# Mutations in a minibinder against phosphoheptose isomerase

The target is bacterial phosphoheptose isomerase.

Target sequence: MPAQHFATHFSEHRKVIDACIASLQPASDAAAEAIISSLGRGGKILAFGNGGSATQASHLVEELIGRFKETRRALPAISLVADSGVATCIANDFGYGALFERQVEALATMGDAVVGITTSGRSENVLRGLKAAKDKGAVTIALCGKQGLTGADADLVVAVPSEEGAFIQEVHLMLLHVWCIAIDATVKAGGL

Starting binder sequence: SRREEVRRLIARARENMKRHPLFANYLRRLIKRLEEALRSGDDPDDDLVDMLEVVVRRLEALSQ

Modelled complex:
């Protein structure tokens, strides 16, 4: 029954939100601060992920270049899923695992912040992108689920306390919006 | 001297690793790069020094 699916999903989501309220704020606030610090020193934001997380990466970028709620100056950001020609070339010639790594090698600099989004914590191309960003001296932020990252490291790991990809992605979008609120407030206060 | 200023900045960064453990990994990587330059006798990268100063100042402000 359609009404049963609605109630079940929202009920389970609420449990995940309660867990986030209990434990996720320090990591989320640290990620927001890292992004603001990078922008404040003239850096840019690179964001990437696969599937639904690819759209989340682009969503963050559009709110930085475009706007979130109020109009402010454009902030520098790049979605590494935006150029399909680049994506197909890298996947065909170097393998899908290199998709973000090769773009990070070309585009990231020491002052940048890099946001890798992987609900599983195990997406090879995201992990390689984060490693390349670390090697470039950028601050690295991973958005993932309860299991954290496996086989790689990031400076900041924002691990939603859930194993369910849908709830993880829903919280990731909420976090992106919360970060945009903090960024907008900092710009308004003259801090960017 | 400039080398002494960089060593003082490193000390501040290490203090902020204790106060802000979520930033400890990032600060450690920046400190390591500066310490390698100091040991090799190379001039520390001005952009790296400036970046660490900005990060440390922001973290010190959060502690207030």
């Amino acid at each position: 029954m359609p009404a049963q699916h609605f109630a079940t999903h929202f009920s389970e989501h609420r449990k995940v939100i309660d867990a986030c309220i209990a434990s996720l704020q320090p990591a989320s606030d640290a990620a927001a601060e890292a992004i603001i610090s990078s922008l404040g020193r003239g850096g840019k934001i690179l964001a990437f992920g696969n599937g639904g997380s690819a759209t989340q990466a682009s969503h963050l970028v559009e709110e930085l270049i475009g706007r979130f709620k109020e109009t402010r100056r454009a902030l520098p950001a790049i979605s590494l899923v935006a150029d399909s020609g680049v994506a197909t070339c890298i996947a065909n010639d170097f393998g899908y695992g290199a998709l973000f790594e090769r773009q990070v090698e070309a585009l990231a600099t020491m002052g940048d912040a890099v946001v890798g989004i992987t609900t599983s914590g195990r997406s090879e191309n995201v992990l390689r992108g984060l490693k390349a960003a670390k090697d470039k001296g950028a601050v690295t932020i991973a958005l993932c689920g309860k299991q954290g990252l496996t086989g790689a490291d990031a400076d900041l790991v924002v691990a939603v306390p859930s194993e369910e990809g849908a709830f993880i992605q829903e919280v990731h979008l909420m976090l992106l919006h919360v970060w945009c609120i903090a960024i907008d407030a900092t710009v308004k206060a003259g801090g960017l | 001297s400039r080398r002494e200023e960089v060593r003082r900045l490193i000390a501040r960064a290490r203090e902020n690793m204790k106060r802000h453990p979520l930033f400890a990994n990032y600060l450690r990587r920046l400190i390591k790069r500066l310490e390698e330059a100091l040991r090799s006798g190379d001039d520390p990268d001005d952009d790296l020094v400036d970046m660490l100063e900005v990060v440390v100042r922001r973290l010190e402000a959060l502690s207030q």

None of these binders has been made or tested; all structures and binding effects are predictions.

## Contacts along helices 2 and 3

Should N25Q and L62K be adopted, the target is predicted to be held about as tightly as by the starting design, which serves as the reference. On binder helix 2, N25 only grazes target A154 and D155, whereas the longer Q25 hydrogen-bonds to target D153. On helix 3, K62 lies against target E33 much as leucine does. Elsewhere, target R41 gains a salt bridge to binder D47 but loses a hydrogen bond to binder Y26. Gains and losses may cancel, and neither mutation is kept.

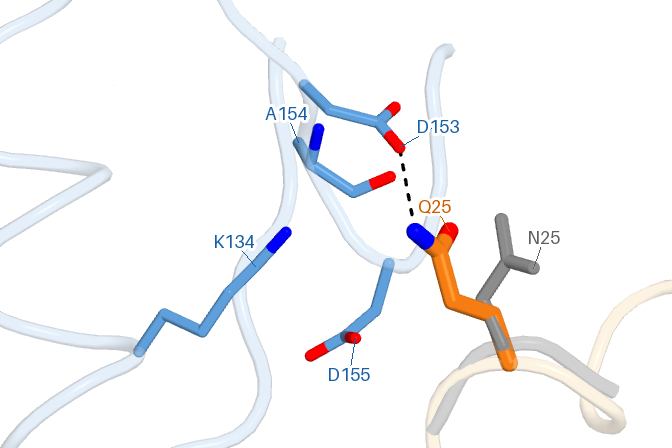
N25Q is shown with the old side chain in gray, the new one in orange, and target K134, D153, A154 and D155 in blue. In every panel, a dashed line is a polar contact in that particular model; the text goes by what most predictions agree on, which may be fewer bonds.

The binder is altered by L22K and N25K, and its predicted grip is thereby loosened. In the reference, binder L22 rests on target P26 and A30, a nonpolar patch that probably suits a charged lysine poorly. The candidate cannot be placed reliably on the target, however, and N25K may also contribute. Both mutations are dropped.

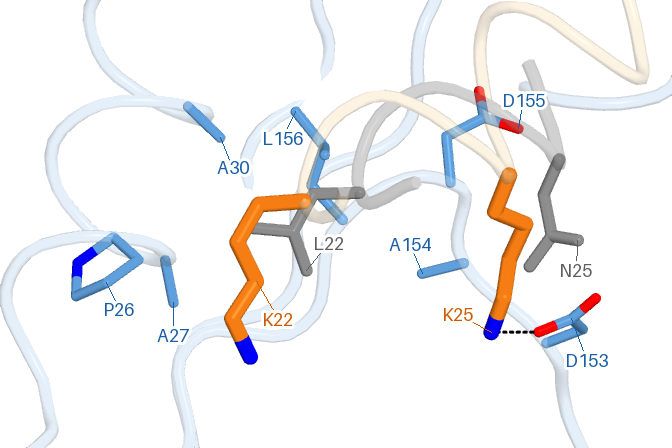
L22K and N25K are shown with target P26, A30, A154 and D155.

Against the target, F23M with L48A makes for a far better predicted binder. Binder F23 contacts target A30, E33 and A34, while the flexible M23 meets target L156; binder A48 retains leucine's contact with target M110. Binder D47 gains a salt bridge to target R41 and joins binder R33 against M110, although the Y26 hydrogen bond to R41 is lost. Slimmer side chains may let both helices settle more favorably, but neither mutation can be credited alone. This candidate becomes the reference.

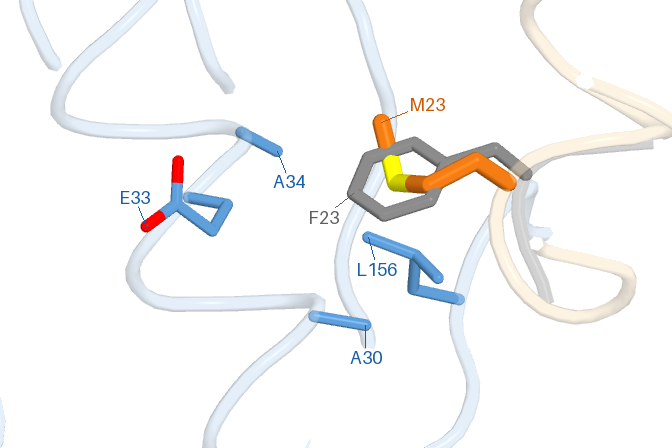
F23M is shown with target A30, E33, A34 and L156.

## Around target K134–V139 and R41

Should R29W and R33K be adopted, the target is expected to be held far more weakly. Binder R29 hydrogen-bonds to the backbone of target K134 and A138 and forms a salt bridge with target D155, while binder R33 bonds to the backbone of target D135. The candidate has no dependable bound structure. Tryptophan lacks arginine's charge and multiple hydrogen-bond donors, so loss of the R29 network is a plausible cause. The reference stands.

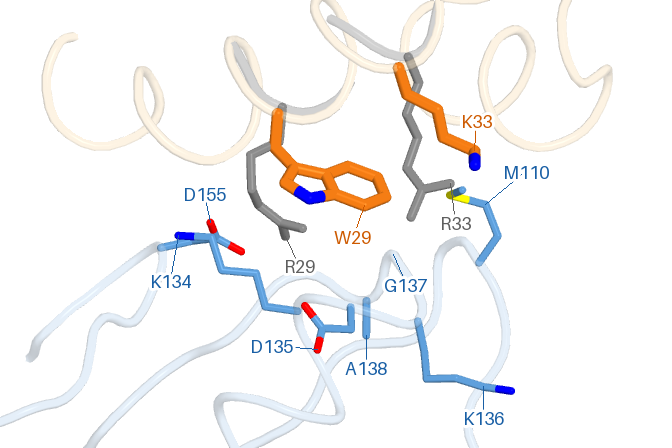
R29W and R33K are shown with target K134, D135, A138 and D155.

The binder is altered by R33I and D50S, which tighten its modelled grip. Binder I33 gives up the backbone hydrogen bond to target D135 and only skims target M110. Binder position 50 makes marginal contact with target R41 as either aspartate or serine. These contacts do not explain the gain, but they suggest that the R33 hydrogen bond is dispensable. Both mutations are carried forward.

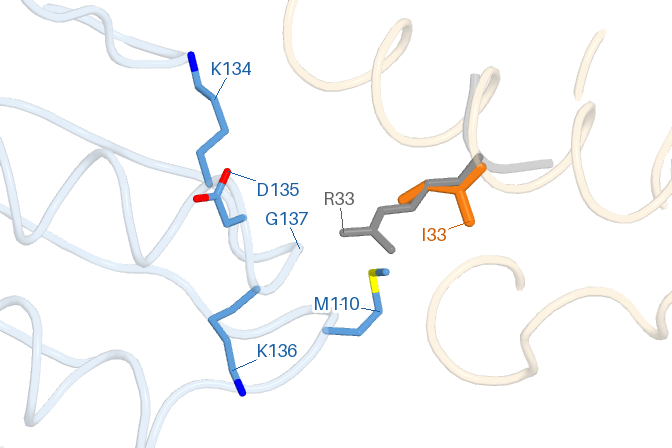
R33I is shown with target M110 and K134 through G137.

Against the target, M23D with S50E makes for a far worse predicted binder, with no clear binding arrangement. In the reference, binder M23 lies against target L156, and binder S50 scarcely reaches target R41. Placing aspartate against a nonpolar surface would strip water from its charge with little compensation, though S50E may share responsibility. Neither is retained.

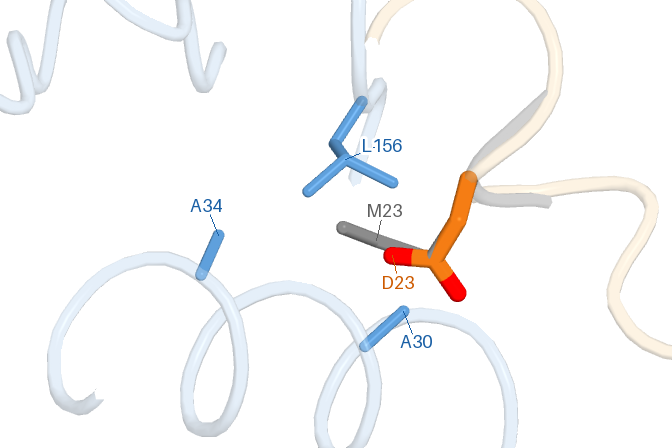
M23D, overlaid on the earlier design's pose, is shown with target A30, A34 and L156.

Should Y26R and D47E be adopted, the computed hold on the target becomes much weaker. In the reference, binder Y26 hydrogen-bonds to the backbone of target G137 and rests against A138, V139 and D155; binder D47 pairs with target R41 and touches M110. The candidate's own contacts are uncertain. Arginine may be a poor substitute for the aromatic ring, and the longer glutamate may misalign the salt bridge. The reference is unchanged.

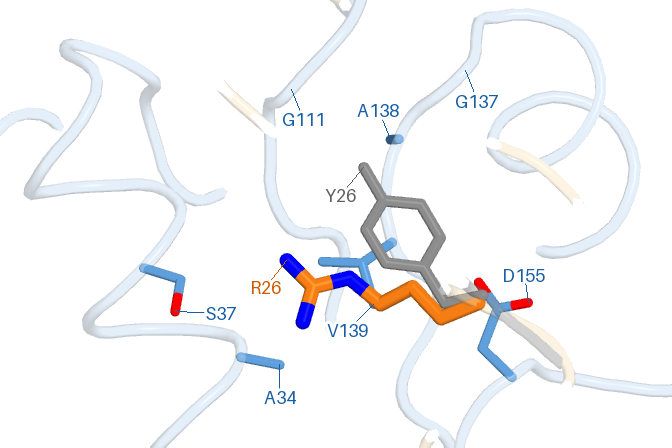
Y26R, overlaid on the earlier design's pose, is shown with target G137, A138, V139 and D155.

## Along target P26–R41

The binder is altered by L22F and M51V, and its predicted grip loosens. Binder F22 keeps leucine's contacts with target P26 and A30 and adds A27. Binder M51 spans target S37, S38, R41 and G111, whereas V51 loses both serines and picks up M110. Short, branched valine may cover this surface less well, although a cost from the bulkier F22 cannot be excluded. Both are set aside.

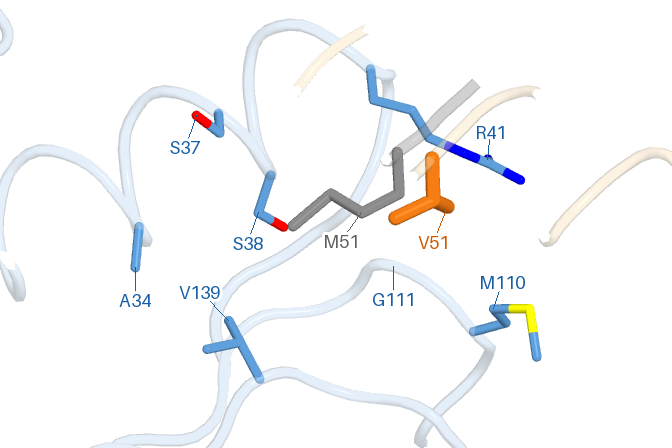
M51V is shown with target S37, S38, R41, M110 and G111.

Against the target, D45N with V55M makes for a better binder in the predictions. Before and after, binder loop position 45 only brushes target M110, and position 55 only brushes target S37. The contact changes lie elsewhere: binder M23 shifts from target L156 to A34, binder N25 settles against target D155, and binder I33 against target M110. The benefit may therefore come indirectly, through a small adjustment of fit. This candidate is the new reference.

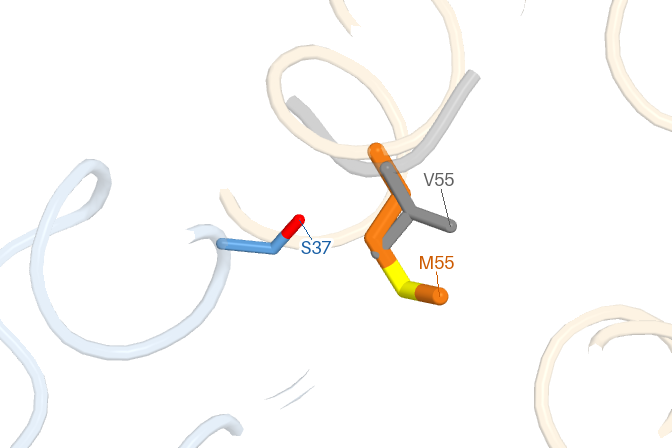
V55M is shown with target S37.

## Helix 1 and the interface rim

Should R8E and N25Q be adopted, the target is expected to be held about equally tightly. Binder position 8, on helix 1, has no persistent target contact with either charge. Binder Q25 keeps the contact with target D155 and again adds a hydrogen bond to D153, which may do little more than replace bonds to water. The mutations are not kept.

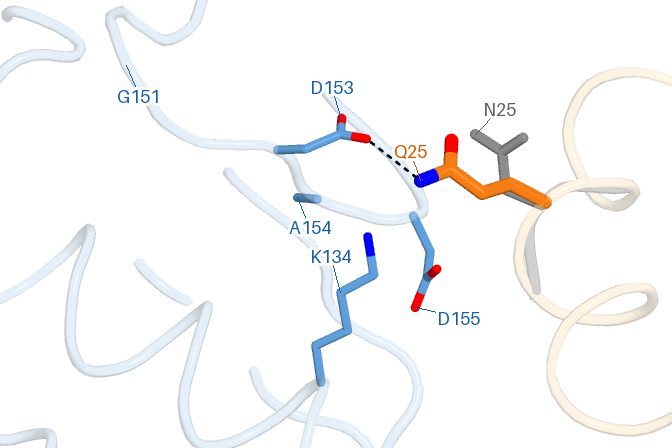
N25Q is shown with target G151, D153, A154 and D155.

The binder is altered by E5R and L62K, leaving its modelled grip essentially as it was. Neither residue at binder position 5 engages the target consistently. Binder K62 forms a salt bridge with target E33, which L62 hardly reaches in this reference. Ion pairs near solvent often yield little net energy, which may apply here. The reference stays.

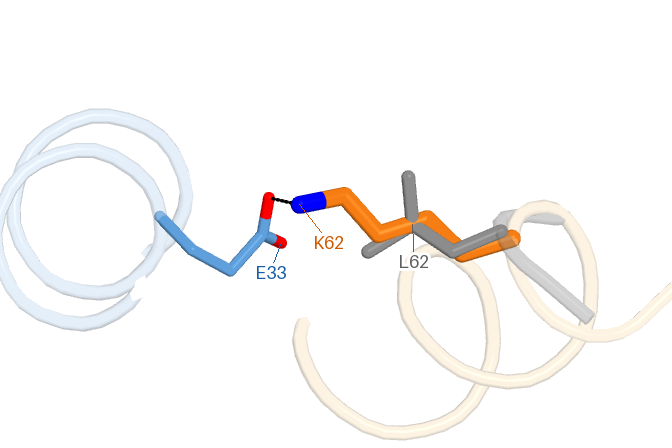
L62K is shown with target E33.

## Around target R41, M110 and G137

Against the target, A48F with S50E makes for a much poorer predicted binder, and no trustworthy complex emerges. In the reference, binder A48 sits against target M110, and binder S50 now hydrogen-bonds to target R41. Phenylalanine may crowd M110, while glutamate may disturb the arrangement around R41; the two effects cannot be separated. Both mutations are discarded.

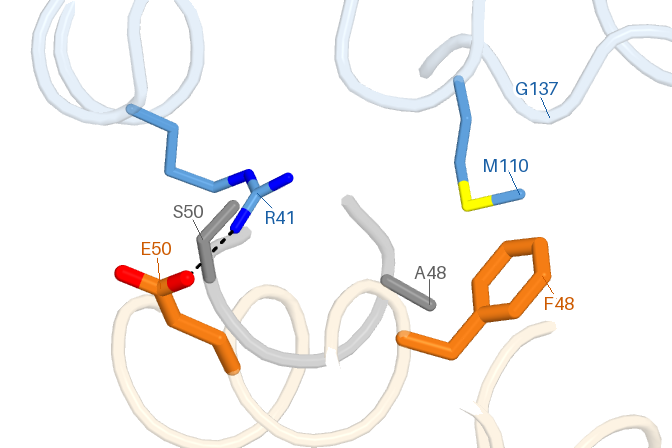
A48F and S50E are shown with target R41, M110 and G137.

Should S50E and M55V be adopted, the target is predicted to be held far more weakly. This is despite binder E50 replacing serine's hydrogen bond with a salt bridge to target R41. Binder V55, like methionine, only grazes target S37. Elsewhere, binder M23 returns from target A34 to L156, and binder N25 and V54 lose target D155 and G40, respectively. Accommodating glutamate may shift the binder, or restoring valine may undo the earlier adjustment. The reference is retained.

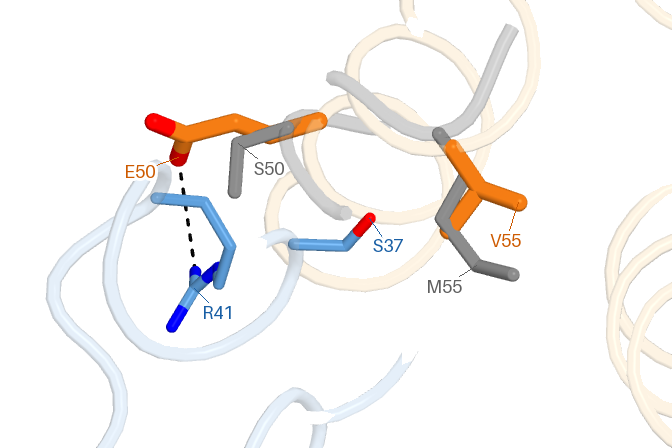
S50E and M55V are shown with target S37 and R41.

The binder is altered by I33Y and L62N, and its computed grip stays about the same. Binder Y33 rests on target M110 as isoleucine does, and binder N62, like leucine, makes little contact with target E33. Both positions appear tolerant of quite different side chains. Neither mutation is carried forward.

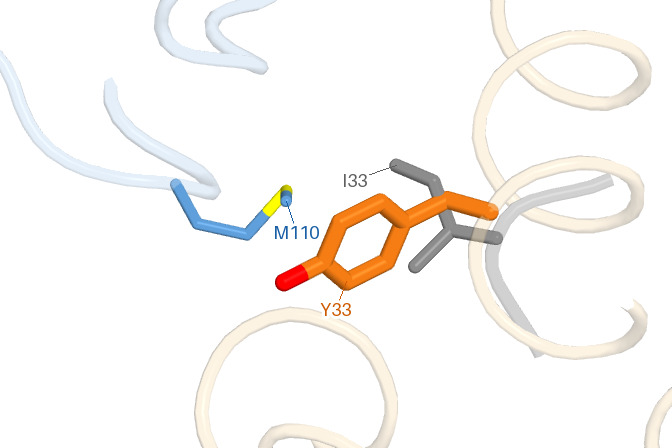
I33Y is shown with target M110.

Against the target, Y26R with L59F makes for a far worse predicted binder, whose placement is unresolved. Binder L59 is only marginally in contact with target E33, whereas binder Y26 bonds to the backbone of target G137 and lies against A138, V139 and D155. Both candidates containing Y26R fare badly, which points to the loss of tyrosine, although that mutation is never tried alone. The pair is rejected.

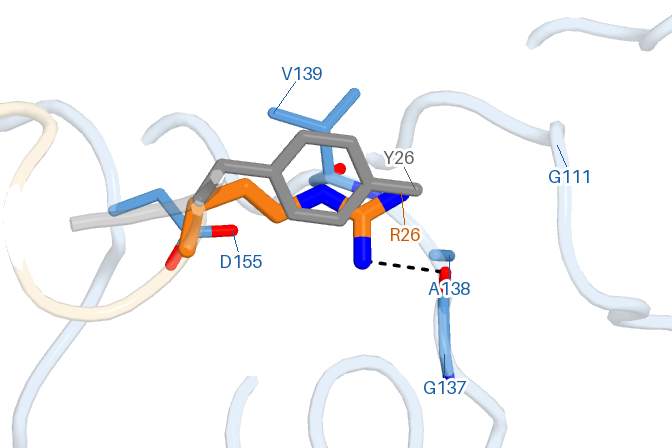
Y26R is shown with target G111, G137, A138, V139 and D155.

## The whole interface

The best design carries F23M, R33I, D45N, L48A, D50S and V55M. It is predicted to bind far better than the starting design, and its interface is modelled with confidence.

Final binder sequence: SRREEVRRLIARARENMKRHPLMANYLRRLIKILEEALRSGDDPNDDAVSMLEVMVRRLEALSQ

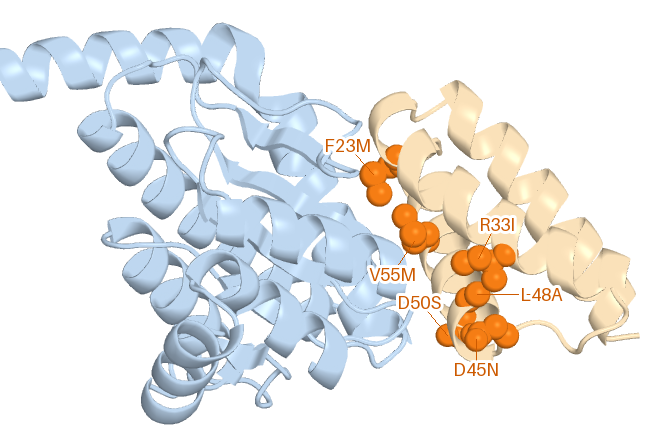
The final complex is shown with the target in pale blue, the binder in pale orange, and side chains that differ from the start as orange spheres.

On binder helix 2, the predictions favor medium-sized nonpolar residues, L22 and M23, over target P26, A30 and A34. They also favor tyrosine at position 26 and arginine at 29, which hydrogen-bond to the target backbone and contact D155.

On helix 3, they favor surrounding target R41 with an acidic D47, a small polar S50 and a long, flexible M51, with a compact A48 and nonpolar helix 2 residue I33 against target M110. Binder V54 covers target S37, G40 and R41, and binder R58 forms a salt bridge with target E33, though neither position is varied. Binder N45 and M55 help as a pair, apparently indirectly.

The predictions disfavor candidates that put charge at binder position 22 or 23, replace Y26 or R29, or carry phenylalanine at 48, glutamate at 50 or valine at 51, each an inference from paired mutations. Extra polar bonds from binder positions 25 and 62 bring no clear predicted gain, so the fit of the central side chains appears to matter more than added contacts at the rim.